User: The target is a lipocalin-like domain-containing protein: MKKWKLLLGMIALSLGLVFTFNNSTNVNAASWHRGTPIALRGHWKQKTYISDGNSKTVYYNKISITQKMVEADYFGSMPDEFTHIRWRKLNHNTYLLHARRFIDGYNHKIHKLTIRRTSRNRMYLHLDGHSYLSNRHKEFIKY

The starting binder is a nanobody, numbered sequentially along its chain: EVQLVESGGGVVQPGGSLRLSCVASRISVSNNVMAWYRQTPGNQRDWLATILPRGTAYYADSVKGRFTVSRDNAKNTVYLQMNSLRPEDTALYYCRDDYNNYWGQGTLVTVSS

Folding the sequences together gives this model.
Amino acid sequence: MKKWKLLLGMIALSLGLVFTFNNSTNVNAASWHRGTPIALRGHWKQKTYISDGNSKTVYYNKISITQKMVEADYFGSMPDEFTHIRWRKLNHNTYLLHARRFIDGYNHKIHKLTIRRTSRNRMYLHLDGHSYLSNRHKEFIKY
Amino acid sequence: EVQLVESGGGVVQPGGSLRLSCVASRISVSNNVMAWYRQTPGNQRDWLATILPRGTAYYADSVKGRFTVSRDNAKNTVYLQMNSLRPEDTALYYCRDDYNNYWGQGTLVTVSS
């Protein structure tokens, strides 16, 4: 009885470890690719408006996607850089990128970029579940 | 093509001042969004200040109150007045036309005692 209770405790711990390990390994490893999707590479811009006296000035927030980096260059901020990228397709037009971010010192913290490409020249981008660079649905146009 | 030529960099002691100039050709500084950036070795470029076509200026928090962007439309020139300089302001300073994505070659500012 006493040995059997200890064995059940050890078995439960082992099963917990196996379950956690299997869930993590099998889901993440099956479809990940290094770098960035070729289809997304290029230069993308998003039109915005900035107050300029009593008027507005048109300004373009920009995203550059290369083989190894996603770089965002937007009004009033430093370029936001994402590197060490792995990606997979979630469906026919939606990409999930896992990346390290410059502002975190490229540590082991993973950021999630969700990119929905609505046409050859149009995309929406979310960072960690939120619209990137805007609180609205604002499209990036390839240029 | 468009050229942006920065000047006015140099060596200055902490607490000192410098004025940088950016002379533009083949674009009008008053019709574009003109900005200043800086870069230290091994780091990406930092945005500092922007001047919009109607003259409104925007600043990074790190330089607000110490740096002033301005321009002279007749000389087609953008300025960055830098006051109360600190050793951490040591960098290569760039002018940019943000509309057309043109960069100057940079001017070096060194703040050291």

Every structure and binding outcome here is computed, not measured.

What would you anticipate from mutating the binder's valine 33 to threonine, leucine 52 to glutamine, glycine 55 to threonine and aspartate 98 to asparagine?

Advisor: A large decline in predicted binding. Originally, Val33 and Asp98 rest against target Tyr59, Leu52 lies against target Ile50 and Asp52, and Gly55 grazes that aspartate. The variant cannot be placed reliably, perhaps because two nonpolar contacts turn polar.

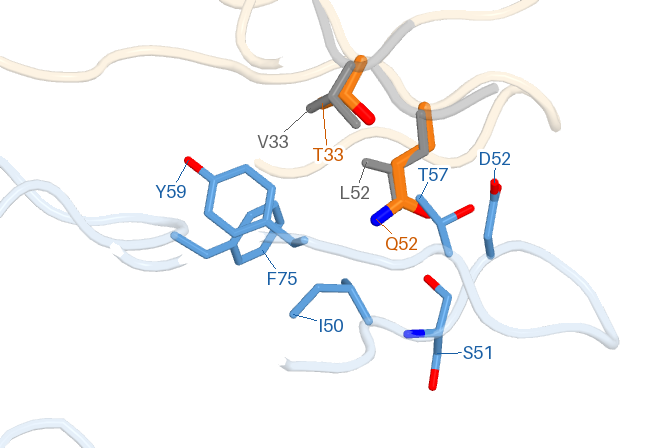
Leucine 52 to glutamine and valine 33 to threonine on the earlier pose, with old side chains gray, new ones orange and target residues, including Ile50 and Tyr59, blue. Throughout, dashed lines are the polar contacts of just the one model drawn; the text goes by what most predictions agree on, which may be fewer bonds.

User: Does mutating tyrosine 58 to isoleucine, aspartate 98 to glutamate, tyrosine 99 to arginine and asparagine 101 to serine compromise binding relative to the parent, the best design so far?

Advisor: Yes, predicted binding weakens. The parent's Tyr58 touches target Ile50 and Phe75, while Tyr58 and Tyr99 hydrogen-bond to the target backbone at Ser51 and Val58, respectively. Losing these contacts may matter, but the new pose is uncertain.

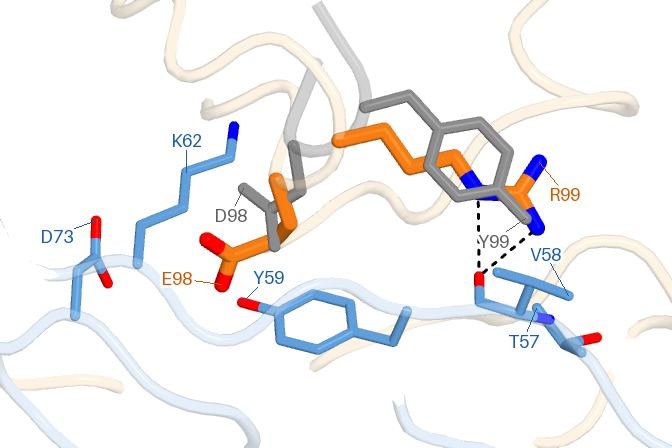
Tyrosine 99 to arginine and aspartate 98 to glutamate, with target Val58, Tyr59 and Asp73.

User: True or false: arginine 96 to phenylalanine with tyrosine 99 to leucine would favor binding.

Advisor: False; they are predicted to disfavor it strongly, leaving no dependable pose. Arg96, in CDR3, forms a salt bridge with target Asp73, which uncharged phenylalanine cannot reproduce. Replacing Tyr99 may also contribute.

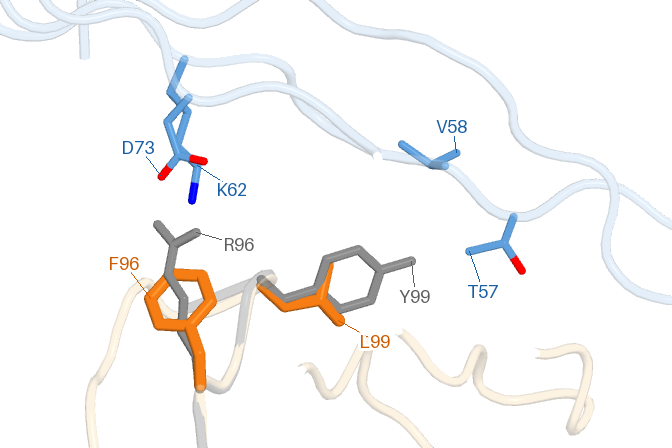
Arginine 96 to phenylalanine and tyrosine 99 to leucine on the parent's pose, with target Val58 and Asp73.

User: Evaluate the effect on affinity of arginine 54 to glycine with aspartate 98 to asparagine.

Advisor: Predicted affinity decreases. Arg54, in CDR2, lies against target Asp52 and Ser55 and makes a backbone hydrogen bond to that aspartate. Glycine removes the side chain and may loosen the loop, though the variant's contacts, including Asn98's, are unresolved.

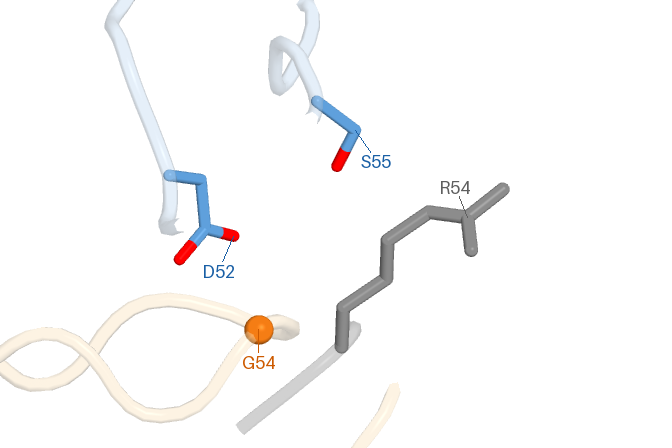
Arginine 54 to glycine, with target Asp52 and Ser55.

User: What would you anticipate from leucine 52 to arginine with glycine 55 to aspartate?

Advisor: A steep predicted decline, with no trustworthy pose. In the parent's arrangement, arginine would bring charge beside the target's nonpolar Ile50, and the new aspartate could repel target Asp52.

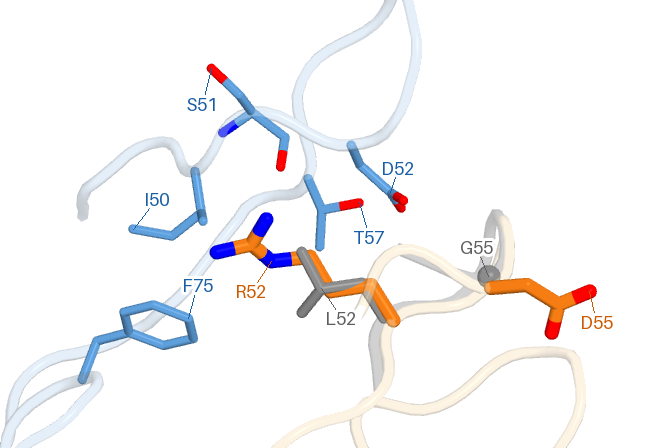
Leucine 52 to arginine and glycine 55 to aspartate on the parent's pose, with target Ile50 and Asp52.

User: Does valine 33 to proline with glycine 55 to histidine compromise binding?

Advisor: Yes, severely in the prediction, and the binder's placement becomes unclear. Proline may distort CDR1 where Val33 meets target Tyr59, while histidine may crowd the loop near target Asp52. The starting design remains the parent.

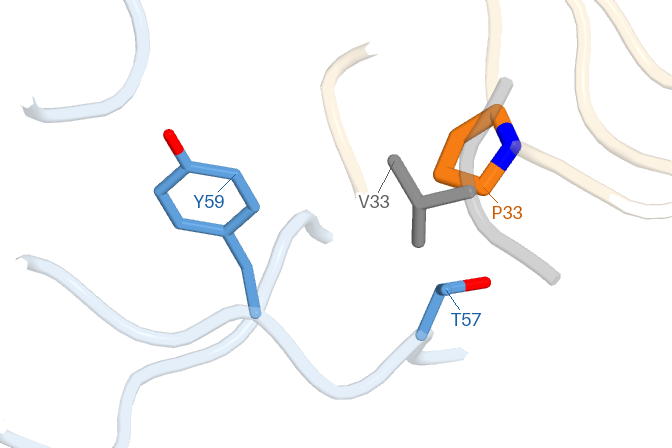
Valine 33 to proline, with target Thr57 and Tyr59.

User: True or false: aspartate 98 to lysine with tyrosine 99 to threonine would favor binding.

Advisor: True, as modelled, and this variant becomes the parent. Lys98 keeps the contact with target Tyr59 and adds a hydrogen bond to the backbone of target Tyr74, while Thr99 gives up the bond to target Val58. In the framework, Tyr37 now meets target Met78, and Arg45 replaces Gln44 against target Phe102. These gains plausibly outweigh the losses.

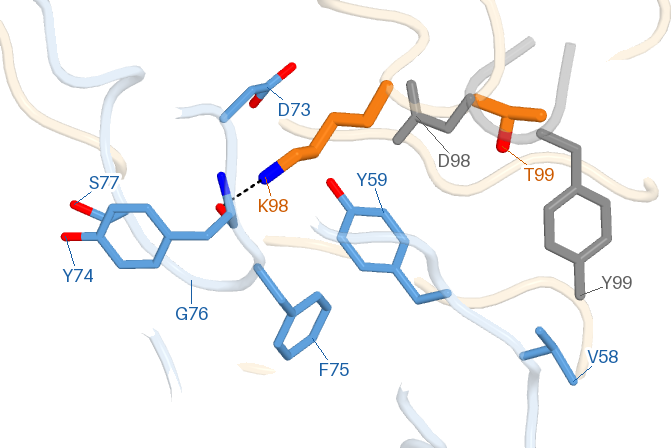
Aspartate 98 to lysine and tyrosine 99 to threonine, with target Val58, Tyr59 and Tyr74.

User: Evaluate valine 33 to glutamine, proline 53 to glutamate, tyrosine 58 to serine and asparagine 101 to tryptophan.

Advisor: Computed affinity decreases sharply, and no reliable pose emerges. Asn101 has no steady partner to lose, but the other mutations put polar side chains where the parent touches target Tyr59, Thr57, Ile50 and Phe75. Lost packing is a likely cause.

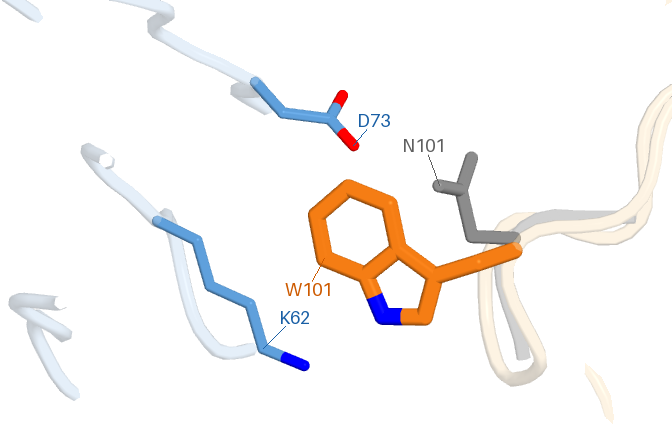
Asparagine 101 to tryptophan on the parent's pose, with target Lys62 and Asp73.

User: What would you anticipate from arginine 54 to lysine with arginine 96 to glutamine?

Advisor: A large predicted decline. Lys54 holds target Asp52 but loses target Ser55, and Gln96 reduces the salt bridge with target Asp73 to a hydrogen bond. Binder Arg45 and Trp103 also lose their contacts with target Met78, Phe102 and Pro79. The missing charge at 96 is a reasonable suspect, although it is not isolated.

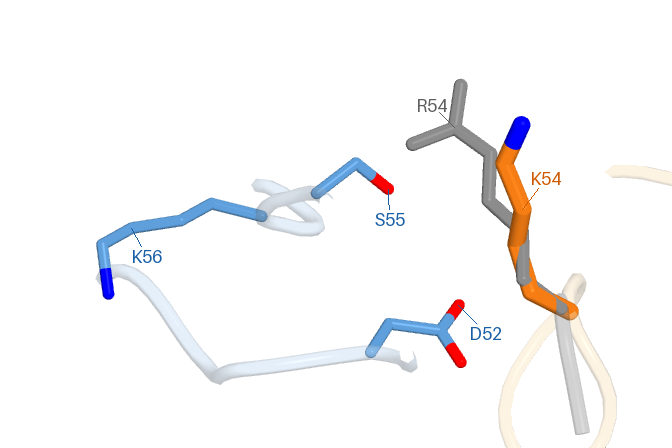
Arginine 54 to lysine, with target Asp52 and Ser55.

User: Does alanine 57 to proline with lysine 98 to leucine compromise binding?

Advisor: No, predicted binding improves, and both mutations carry forward. Leu98 still leans on target Tyr59 but lacks the bond to target Tyr74, and binder Trp103 leaves target Pro79. Neither residue at 57 steadily touches the target, so the contacts do not explain the gain. Proline might stiffen CDR2 in a useful shape.

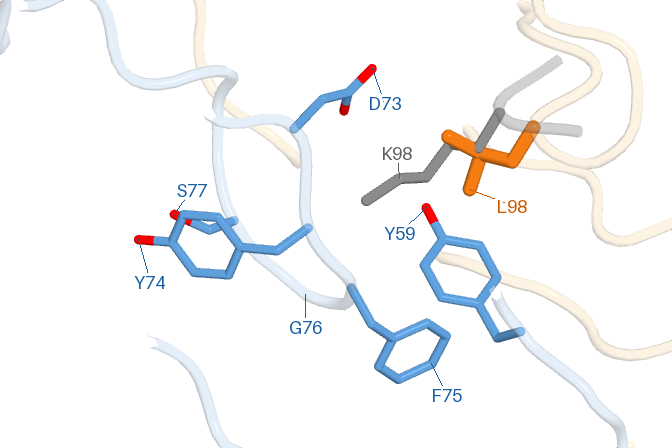
Lysine 98 to leucine, with target Tyr59 and Tyr74.

User: True or false: threonine 56 to isoleucine with tyrosine 58 to threonine would favor binding.

Advisor: False; modelled binding is far weaker and the pose doubtful. Thr56 hydrogen-bonds to target Asp52 and the backbone of target Gly53. Isoleucine lacks its hydroxyl, and threonine at 58 is probably too short to span target Ile50 and Phe75.

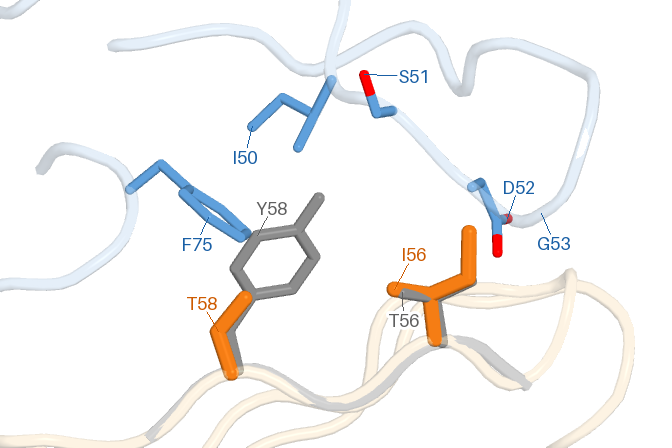
Threonine 56 to isoleucine and tyrosine 58 to threonine on the parent's pose, with target Ile50, Asp52 and Phe75.

User: Evaluate arginine 54 to glycine with leucine 98 to aspartate.

Advisor: Expected affinity decreases, and the binder shifts on the target. Gly54 retains the backbone bond to target Asp52 but loses the packing against it and target Ser55. Asp98 still touches target Tyr59, so the missing side chain at 54 seems the likelier cause.

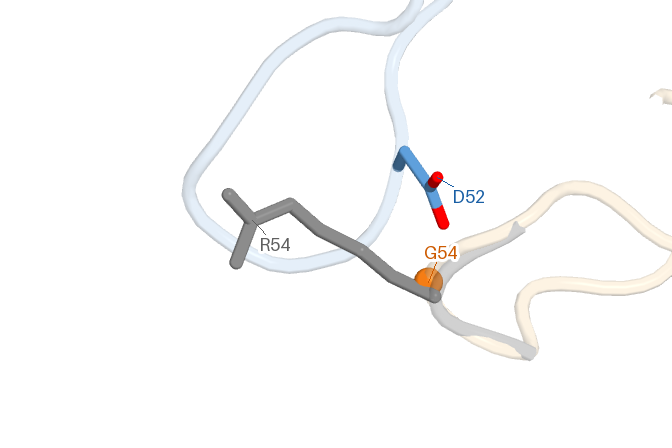
Arginine 54 to glycine, with target Asp52 and the parent laid onto the new pose.

User: What would you anticipate from valine 29 to isoleucine, proline 57 to alanine, leucine 98 to lysine and threonine 99 to asparagine?

Advisor: A predicted decline, despite new contacts. Lys98 adds target Phe75, a salt bridge to target Asp73 and a bond to target Tyr74, while Asn99 bonds to target Lys62. Positions 29 and 57 still lack steady partners. Amid other gains, binder Leu52 loses target Phe75 and Tyr58 loses its bond to target Ser51, which may cost more than the additions provide.

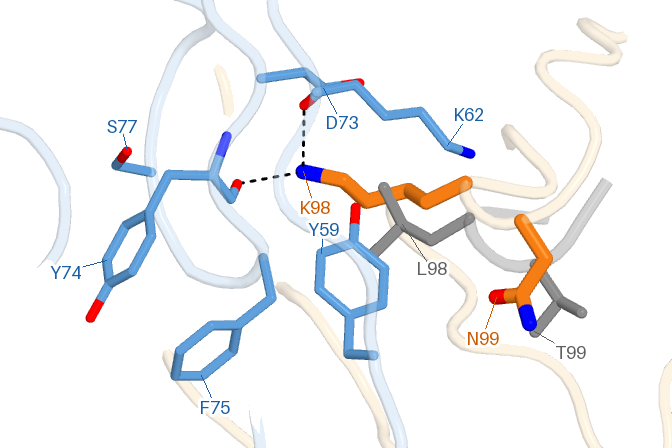
Leucine 98 to lysine and threonine 99 to asparagine, with target Tyr59, Lys62 and Asp73.

User: Do valine 29 to isoleucine and proline 57 to alanine compromise binding by themselves?

Advisor: Yes, the predicted loss is large. Neither position steadily contacts the target, so the effect is presumably indirect. Binder Tyr58 loses target Ile50 and Ser51, although Arg54 gains bonds to target Asp52 and Thr57. Pro57 may help position its neighbor Tyr58, and the previous variant's milder decline suggests that Lys98 and Asn99 together partly compensate.

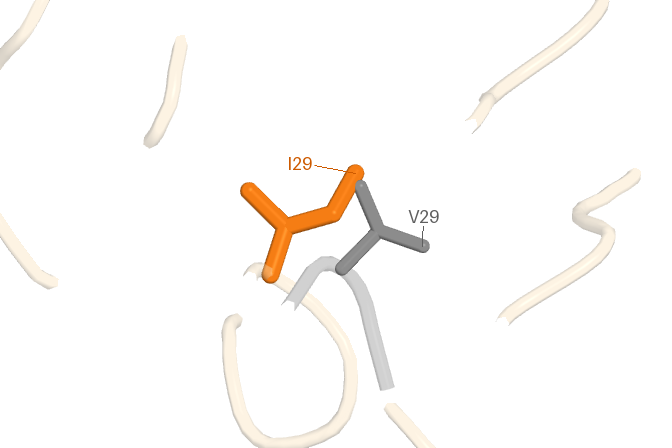
Valine 29 to isoleucine, with the parent laid onto the new pose and no target residue near enough to draw.

User: True or false: asparagine 32 to serine, arginine 54 to lysine, threonine 56 to serine and leucine 98 to aspartate would favor binding.

Advisor: True, by prediction, making this the new parent. Lys54, Ser56 and Asp98 preserve their predecessors' contacts, and position 32 still has no steady partner. Binder Gly55 gains a backbone hydrogen bond to target Asp52 and Trp103 regains target Pro79, while Leu52 loses target Phave75's company. The smaller serine may let CDR2 settle closer, but no single mutation can take the credit.

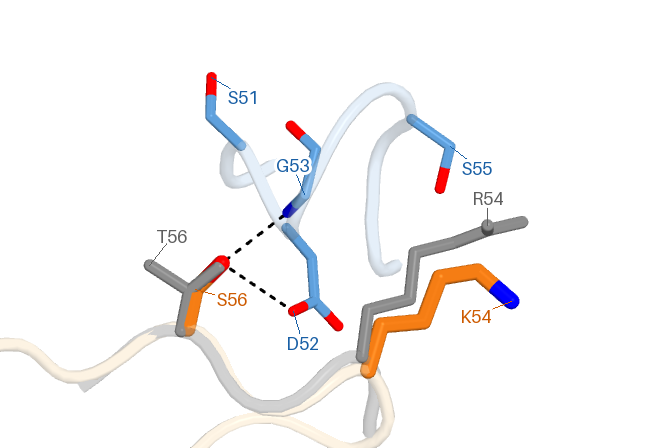
Threonine 56 to serine and arginine 54 to lysine, with target Asp52, Gly53 and Ser55.

User: Evaluate proline 53 to arginine, serine 56 to lysine, tyrosine 58 to glutamine and arginine 96 to lysine.

Advisor: Predicted affinity decreases greatly, without a credible pose. Lys96 keeps a positive charge, but the binder gives up the proline against target Thr57, the hydroxyl beside target Asp52 and the ring against target Ile50 and Phe75, probably disrupting CDR2's fit.

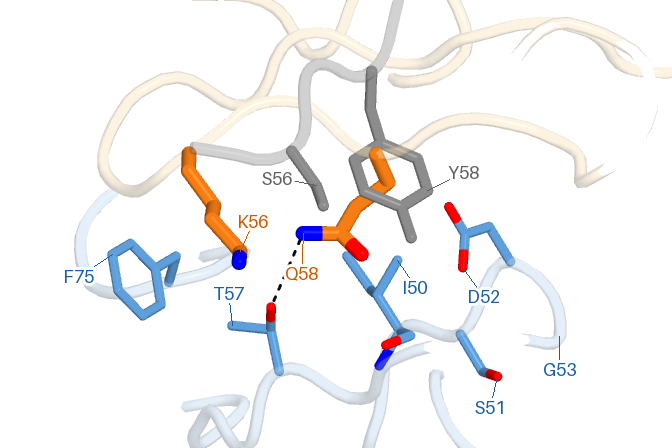
Tyrosine 58 to glutamine and serine 56 to lysine, with target Ile50, Asp52 and Phe75.

User: Which design is best overall?

Advisor: The current parent, which has a confidently modelled interface and far better predicted binding than the start. It carries asparagine 32 to serine, arginine 54 to lysine, threonine 56 to serine, alanine 57 to proline and tyrosine 99 to threonine, with position 98 back at aspartate.

Its sequence is: EVQLVESGGGVVQPGGSLRLSCVASRISVSNSVMAWYRQTPGNQRDWLATILPKGSPYYADSVKGRFTVSRDNAKNTVYLQMNSLRPEDTALYYCRDDTNNYWGQGTLVTVSS

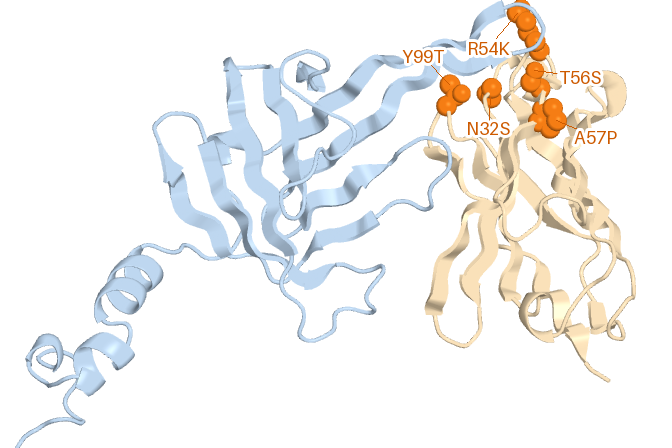
The final complex, with the target pale blue, the binder pale orange and side chains that differ from the start as orange spheres.

User: What does this target want from a binder?

Advisor: The predictions favor a CDR2 that surrounds target Asp52 with hydrogen bonds, using lysine or arginine at 54, glycine at 55 and a small hydroxyl side chain at 56. Binder Leu52 and Tyr58 cover target Ile50, with Tyr58 also reaching target Phave75's ring, perhaps supported by Pro57.

Elsewhere, they favor Val33 against target Tyr59, Pro53 against target Thr57 and Arg96 paired with target Asp73. Framework Tyr37, Arg45, Trp47 and Trp103 cover the target loop from Gly76 to Pro79. Binder position 98 accepts aspartate, lysine or leucine, and 99 need not be aromatic.

Because mutations come in groups, these preferences are inferences. The predictions argue against polar replacements at 33 or 52, glycine at 54, added bulk at 55 or 56, and giving up Tyr58 or Arg96.